The target is the MAGE domain of human melanoma-associated antigen B17. Its binding site is a largely helical surface, where hydrophobic side chains lie alongside polar residues and a few loops.

Target sequence: LNTKTGELVQFLLNKYIRKEPITREAMLKVINRKYKQHFPEILRRSTENVEVVFGLYLKEMDPSRQSYVLVGKLDFPNQGSLSDGGGFPLSGLLMVLLSTIFMHGNRATEEEMWECLNALGMYKGRKHFIYGEPQELVTKDLVREGYLEYQQVPSSDPPRYEFLWGPRARAETSKMKVLEFVAKLNDTVASTYKSRYEEALREEEEQARARAVARDSARARASRSFQP

The binder is a 65-residue miniprotein that meets this site with two helices.

Starting sequence: MLELIVEQTKEKVKYYGEKWKKDPDDEEAFEQYFIFLLFLFPFQIFLNFRKYLIRKFFGIDFENQ

Co-folded model of the target and the binder:
């Protein structure tokens, strides 16, 4: 099962890069007819890995043809600016960076960020085959796009720098979505990480309360405008 | 599962790389080499990030900060 899952992952991504549609028949050929009864499980595992690493999900185009395409997740709807059609979307790497900041207490020192990036094989001053110049990416490109903030640590002397979530990251994702990403990567659930989970729940409750206040205000306004 | 995908993808990179080396005019081998290399890097990064998270936040290494 695991070997066939990996083969299907490779097939799906190959189709994505070539911009070709995916059919159920083609997927069954990849896993071999012998494994047909396991196809739902193999497909589920395959799509989960593709979603986690690349931020792509399998969308049904035509139910009658059983035709599919890999598309970007809605969590980062403006992914095109970072993946201009010549390669993979960067939403997966962005989730890694946002997770790193969240796990360090919503701010990661420059040293903490580079410790993480070095562990991933990305180095200050070195071109990376996929991601270009990592220093420029995190201190300039992603800051310019609104996903990160790169600023001096308050009251630091000598000056030290840190990374935070930018306003676009706060608008397009959430602590809970990021924690669910971390949990899925480690084959567990968000509630396993008690302190971070409680923090993410508080954020969700605050957002839900803000939406309810906004709806009540809008309804009150609409009611008043009906009165002559 | 990430470990297996990385190893399977490394095998494909090696296979198509050798095939292209033997016949530099083999356009499909060249294309497949780069396609597999292109998604090998993200899978390797995510495997390493999983290890980093375990070491940094879910193991003893918290005491070394």
């Amino acid at each position: 099962l695991n070997t066939k899952t990996g083969e299907l992952v490779q097939f799906l991504l190959n189709k994505y890069i070539r911009k070709e549609p995916i059919t159920r028949e083609a997927m069954l050929k990849v896993i071999n007819r012998k494994y047909k009864q396991h196809f739902p499980e193999i497909l589920r595992r395959s799509t989960e890995n593709v979603e986690v690493v690349f931020g792509l999900y399998l969308k049904e185009m035509d139910p009658s043809r059983q035709s599919y395409v890999l598309v970007g997740k809605l969590d980062f709807p403006n992914q095109g600016s970072l993946s201009d059609g010549g390669g993979f979307p960067l939403s997966g790497l962005l989730m890694v960076l946002l997770s790193t900041i969240f796990m360090h207490g919503n701010r990661a020192t420059e040293e903490e960020m580079w410790e993480c990036l070095n562990a991933l094989g990305m180095y200050k001053g070195r071109k990376h085959f996929i991601y270009g110049e990592p220093q420029e990416l995190v201190t300039k490109d992603l800051v310019r796009e609104g996903y990160l903030e790169y600023q001096q640590v308050p009251s630091s002397d000598p000056p030290r720098y840190e990374f935070l979530w930018g306003p676009r990251a706060r608008a397009e994702t959430s602590k809970m979505k990021v924690l669910e990403f971390v949990a899925k990567l480690n084959d567990t659930v968000a509630s396993t990480y008690k302190s971070r989970y409680e923090e993410a729940l508080r954020e969700e409750e605050e957002q839900a309360r803000a939406r309810a206040v906004a709806r009540d205000s809008a309804r009150a306004r609409a009611s008043r405008s009906f009165q002559p | 599962m990430l470990e297996l995908i990385v190893e399977q993808t490394k095998e494909k990179v090696k296979y198509y790389g050798e095939k292209w080396k033997k016949d530099p005019d083999d356009e499909e081998a060249f294309e497949q080499y780069f396609i597999f290399l292109l998604f090998l890097f993200p899978f390797q990064i995510f495997l390493n990030f999983r290890k980093y998270l375990i070491r940094k936040f879910f193991g003893i290494d918290f005491e070394n900060q």

All structures and outcomes here are computed, and none is measured in an assay. Each round applies edits to the binder and compares the result with the best design so far.

Should the I5Y, I45G and F58Y variant be expected to bind worse than the starting design?

Prediction: Yes, far worse. Binder Y5 trades packing against target V9 for a hydrogen bond to N49, G45 gives up most of the contact with target L120 and Y131, and Y58 leaves target M103 and Y193. Lost hydrophobic packing is a plausible cause, and glycine may also destabilize the second helix.

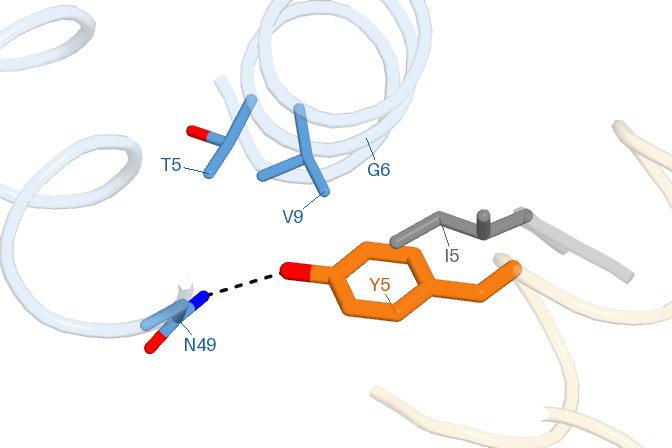
I5Y beside target G6, V9 and N49, with the old side chain gray, the new one orange and target residues blue. Dashes in these pictures mark polar contacts in a single prediction; a bond that most other predictions lack is treated as absent in the text.

Do F36Y, F41E and F46H make the binder stick better?

Prediction: Yes, binding improves, and all three are carried forward. Binder H46 keeps phenylalanine's place among target V53, V96, F181 and L185 while hydrogen bonding to the G92 backbone. Binder E41 adds a hydrogen bond to target H128, and Y36 still rests against target Q10. Adding polar bonds without sacrificing packing may explain the gain.

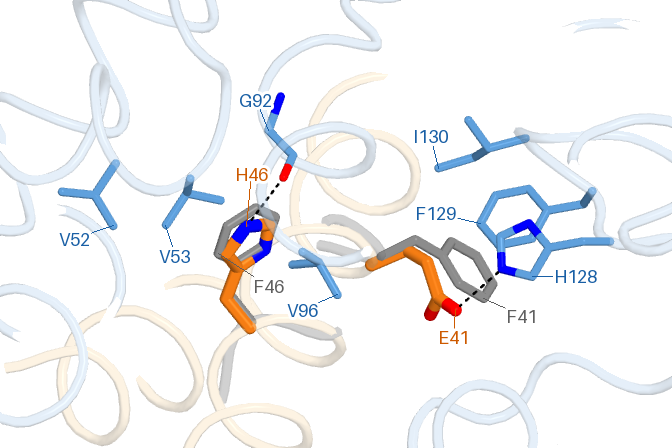
F46H and F41E with target V53, G92, V96, H128 and F129.

How do T9S and R50M look for binding?

Prediction: Very poor; binding deteriorates sharply. Beforehand, binder T9 hydrogen bonds to target Q10, while R50 lies against target L185 and forms a salt bridge with D187. The variant cannot be placed reliably on the target, so there are no new contacts to explain the drop.

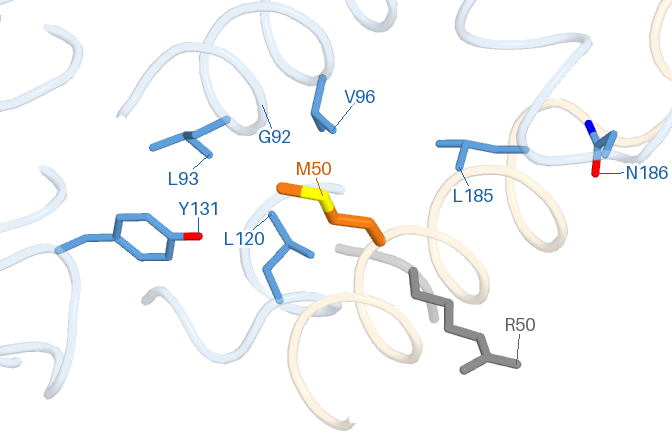
R50M with target V96, L120, L185 and N186.

In which direction do K12N and P42L shift affinity?

Prediction: Neither; affinity is likely unchanged, and the edits are not kept. Binder N12 gains a hydrogen bond to target Q10. Binder L42 exchanges target F54 for P89 while retaining F88 and I130, apparently an even trade of nonpolar contacts.

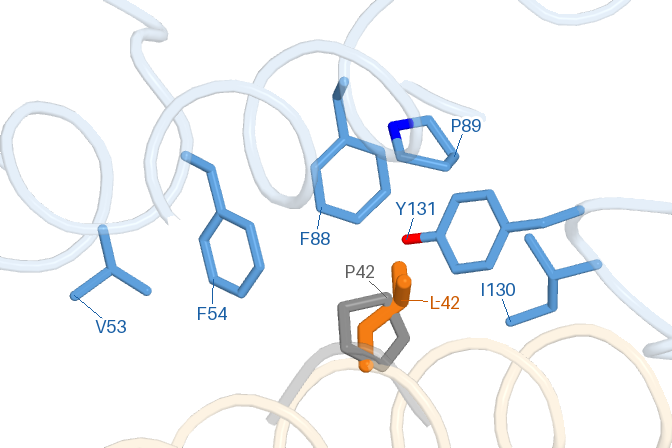
P42L among target F54, F88, P89 and I130.

Do L4T, E31L and F57W damage binding?

Prediction: They do; binding suffers. Uncharged binder L31 cannot keep the salt bridge to target R18, and the smaller T4 only grazes target N2. Binder W57 retains target M103 and H104. The lost contacts are plausible causes, though no edit is isolated.

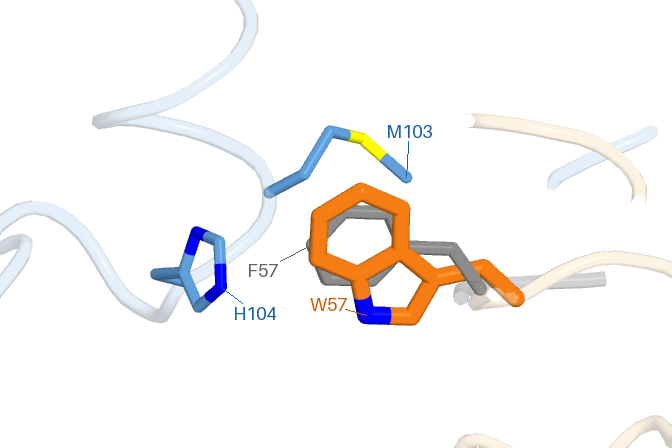
F57W beside target M103 and H104.

Should E41S with H46M be expected to bind worse than the best design so far?

Prediction: Yes, worse. Binder S41 still hydrogen bonds to target H128 but no longer lies against that loop. Binder M46 keeps its hydrophobic neighbors but loses the bond to target G92, and binder R50 loses its salt bridge. Any of these may contribute.

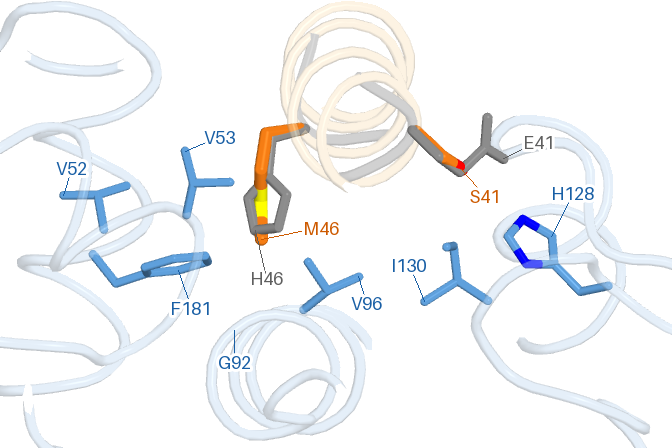
H46M and E41S with target G92, V96, H128 and I130.

Does the binder hold on better with F34H and I54N?

Prediction: Yes, binding improves, and both edits stay. Where isoleucine only brushes target N186, binder N54 forms a hydrogen bond, a natural pairing of two amides. Binder position 34 has no lasting target contact before or after, although an indirect contribution remains possible. Binder R50 loses its salt bridge to target D187, which therefore seems dispensable.

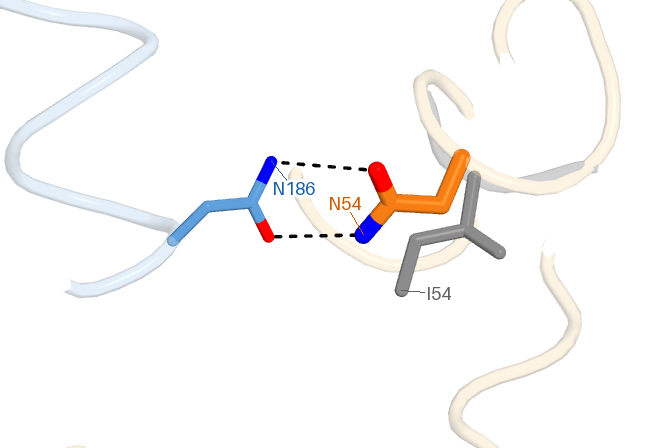
I54N beside target N186.

What is the outlook for binding with T9S and K12Q?

Prediction: Unremarkable, with binding about the same and neither edit kept. Binder S9 preserves the hydroxyl and the hydrogen bond to target Q10, which binder position 12 still only skims. Tolerance of T9S here points to R50M as the likelier cause of that pair's large drop.

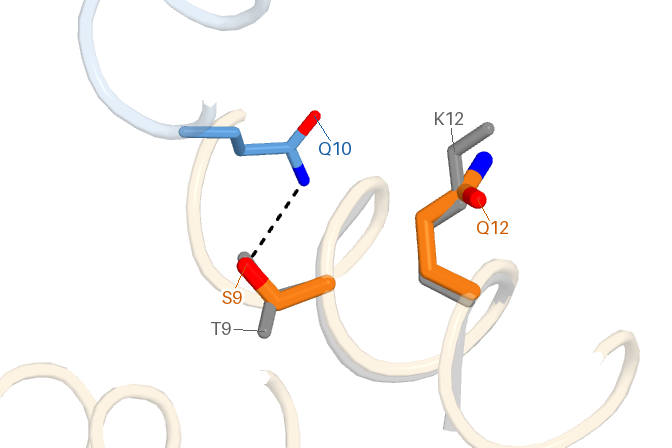
T9S and K12Q around target Q10.

Which way do L4R, H46W and Y52V move affinity?

Prediction: Downward; affinity likely drops a long way. Binder W46 loses target F181 and the bond to G92, suggesting that its larger ring fits poorly. The short binder V52 hardly reaches target C116 and A119 and leaves E115 altogether. A new hydrogen bond from binder R4 to target T3 does not compensate.

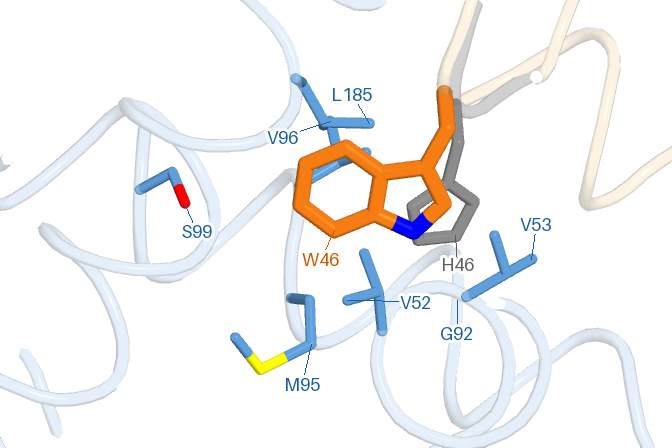
H46W among target V53, G92, M95, V96 and L185.

Is binding harmed by L4N, F39T and K56D?

Prediction: It isn't; binding is stable, and the best design so far stands. Binder N4 loosens contact with target N2, T39 keeps only target L13 and F54, and D56 replaces a salt bridge with a like charge near target E115. These losses do not explain the steady result, though new binder contacts with target L82 and F129 may offset them.

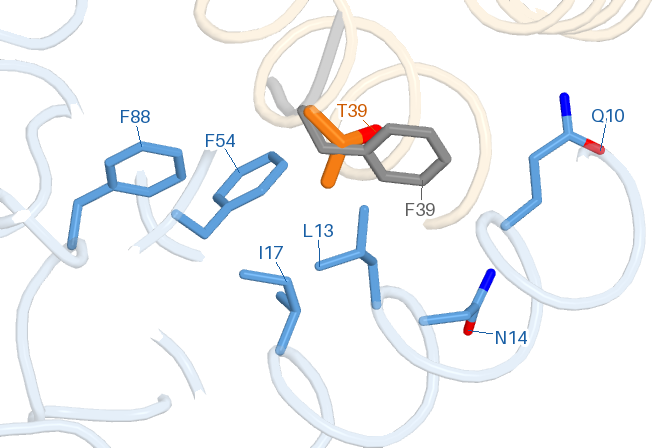
F39T with target Q10, L13, I17, F54 and F88.

Should we expect weaker binding from P42V, I45L and H46M?

Prediction: Yes, weaker than the best design so far. Binder V42 exchanges target I130 for P89, and L45 retains target L120 and Y131. Binder M46 again lacks the bond to target G92, a possible cause, but binder I5 also loses its packing against target V9 and N49.

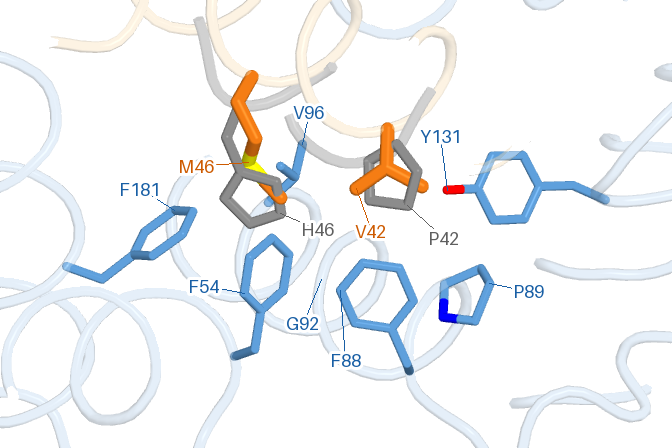
H46M and P42V with target F54, F88, P89, G92 and V96.

Do L4E, F39I and F58L tighten the binder's grip?

Prediction: Yes, binding improves, and all three go forward. Binder E4 keeps target N2 and adds a hydrogen bond to T3. The binder's smaller I39 retains only target L13, and its L58 only target Y193. The new bond may help, but with packing reduced, the contacts explain little of the gain.

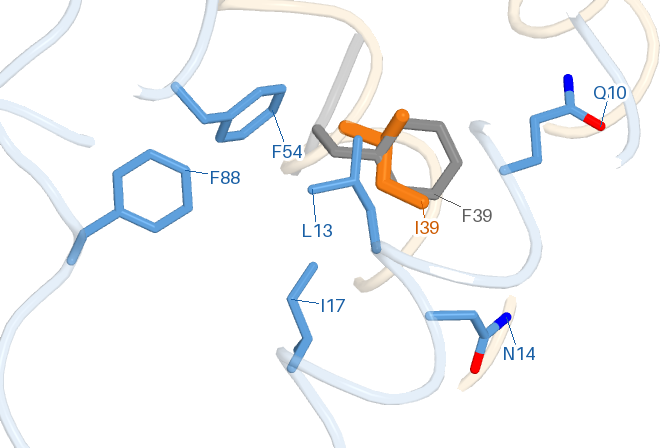
F39I with target L13, I17, F54 and F88.

How does binding look with K12Q and F62D?

Prediction: Essentially unchanged, so neither is adopted. Binder Q12 remains at the fringe of target Q10. Binder D62 gives up the ring's contacts with target T192 and Y193, suggesting that this packing near the chain's end adds little.

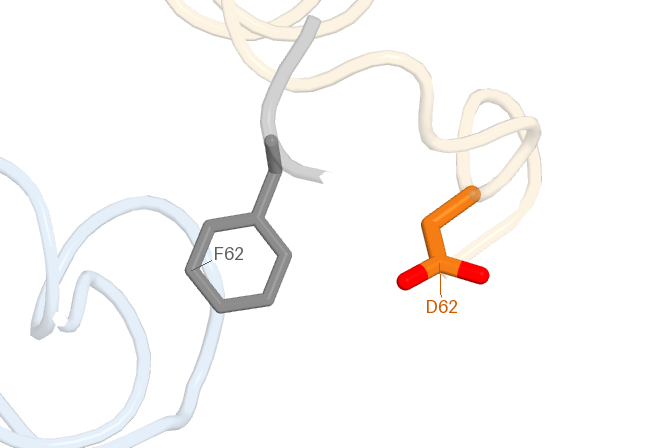
F62D, with the old binder laid onto the new pose and no target residue near enough to draw.

Where do T9L, L38K and F57I take affinity?

Prediction: Slightly downward. Binder L9 touches target Q10 but cannot hydrogen bond through its side chain. Binder K38 leaves target I17, F88 and I130 for G86, perhaps because a charge suits that hydrophobic patch poorly. Binder I57 keeps target M103 and H104.

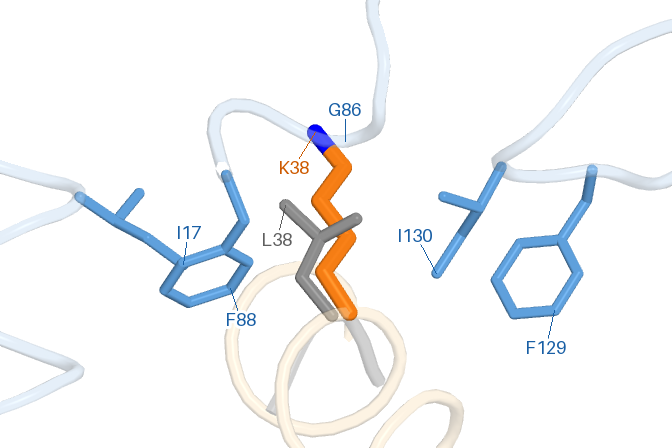
L38K with target I17, G86, F88 and I130.

Do D23N, H46M and N54Y hurt binding?

Prediction: They don't; binding holds steady, though none is kept. Binder position 23 has no stable target contact either way. Binder M46 and Y54 lose the hydrogen bonds to target G92 and N186, while binder R50 regains its salt bridge to target D187. That may compensate, and neither hydrogen bond appears indispensable.

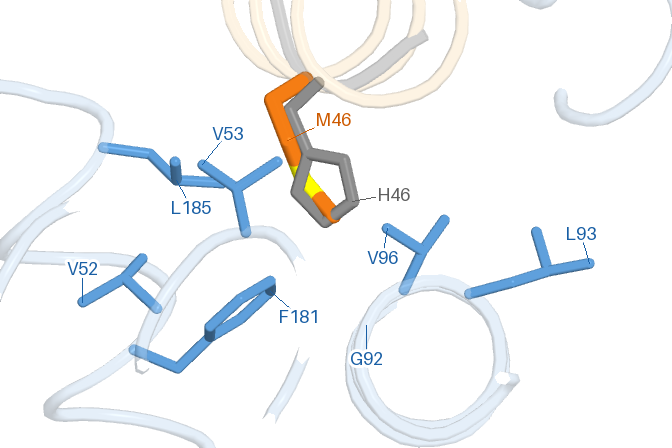
H46M among target V53, G92, V96, F181 and L185.

Is the Y36S and Y52L variant expected to bind worse than the best design so far?

Prediction: No, about the same, and it is set aside. Binder S36 loses target Q10, while L52 keeps target C116 but not E115 or A119. Neither aromatic ring seems essential here.

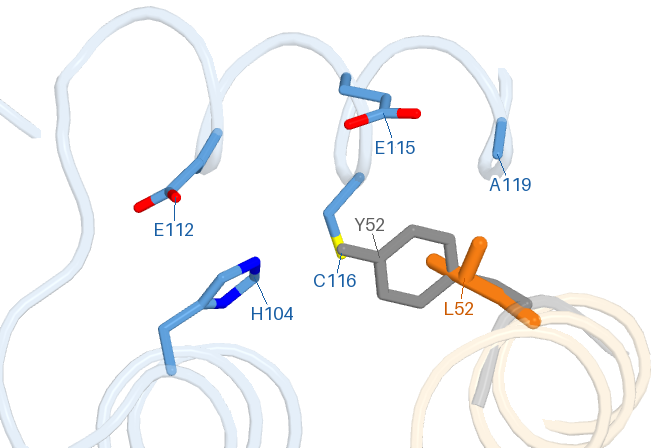
Y52L beside target E115, C116 and A119.

Does the binder stick better with T9L and F43Y?

Prediction: No, binding gets worse. Binder L9 again forfeits the hydrogen bond to target Q10. Binder Y43 keeps its neighbors and bonds to target N49, but binder I5 loses target V9 and N49. The added hydroxyl may disturb the first helix's seating, although T9L could share the blame.

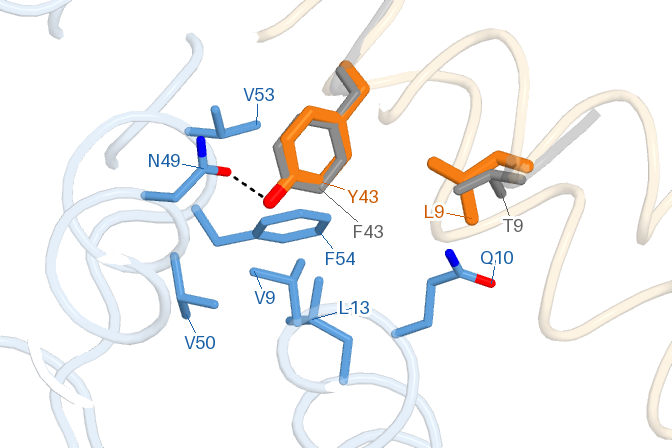
F43Y and T9L with target V9, Q10, L13, N49 and F54.

Do V6I, F57I and I60D weaken binding?

Prediction: They don't; binding is stable, and the best design so far is retained. Binder positions 6 and 60 make no persistent target contact before or after. Binder I57 still meets target M103 and H104, so a branched hydrophobic side chain seems sufficient there.

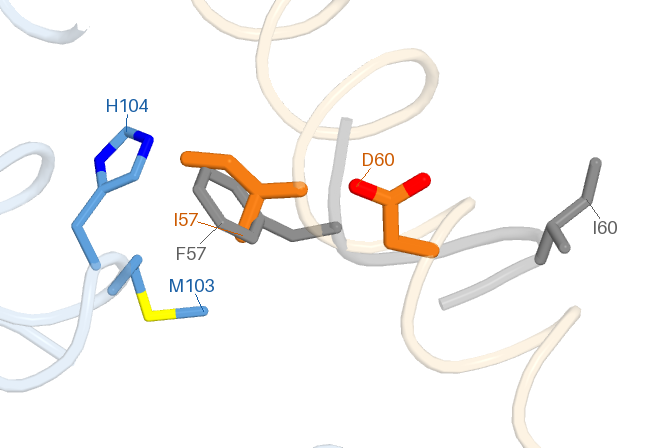
F57I and I60D with target M103 and H104.

The best design overall carries L4E, F34H, F36Y, F39I, F41E, F46H, I54N and F58L. It is predicted to bind far better than the start, with a confidently modelled interface.

Final sequence: MLEEIVEQTKEKVKYYGEKWKKDPDDEEAFEQYHIYLLILEPFQIHLNFRKYLNRKFLGIDFENQ

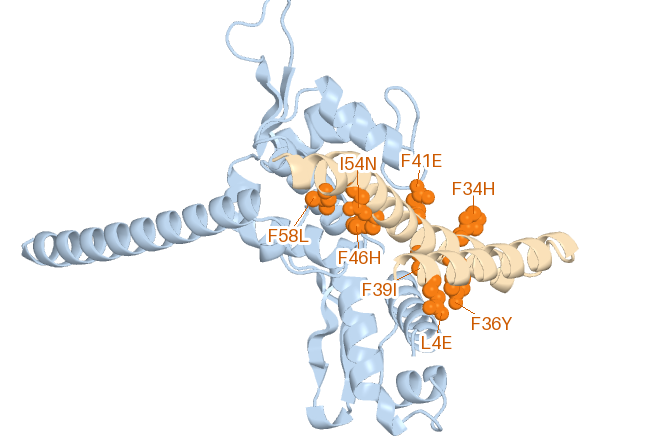
The whole final complex, with the target pale blue, the binder pale orange and side chains that differ from the start as orange spheres.

The predictions favor a hydrophobic face along the binder's second helix. Binder L38 covers target I17, F88 and I130; binder F43 meets target V9, L13 and F54; and binder I45 and F49 lie against target L120. Within this face, histidine is favored at binder position 46, where it both packs and bonds to target G92, although one methionine variant holds level.

Around that face, the favored designs offer polar partners: binder E4 for target T3, T9 for target Q10, E31 for target R18, E41 for target H128 and N54 for target N186. Arginine seems worth keeping at binder position 50, while positions 36, 39, 52, 57, 58 and 62 can do without aromatic rings.

Because the edits come in groups, the warnings are inferences. In the binder, the predictions discourage glycine at 45, tryptophan at 46 and methionine at 50 most strongly, with valine at 52 and tyrosine at 5 or 58 also suspect. They more mildly disfavor leucine at 9 or 31, lysine at 38 and tyrosine at 43.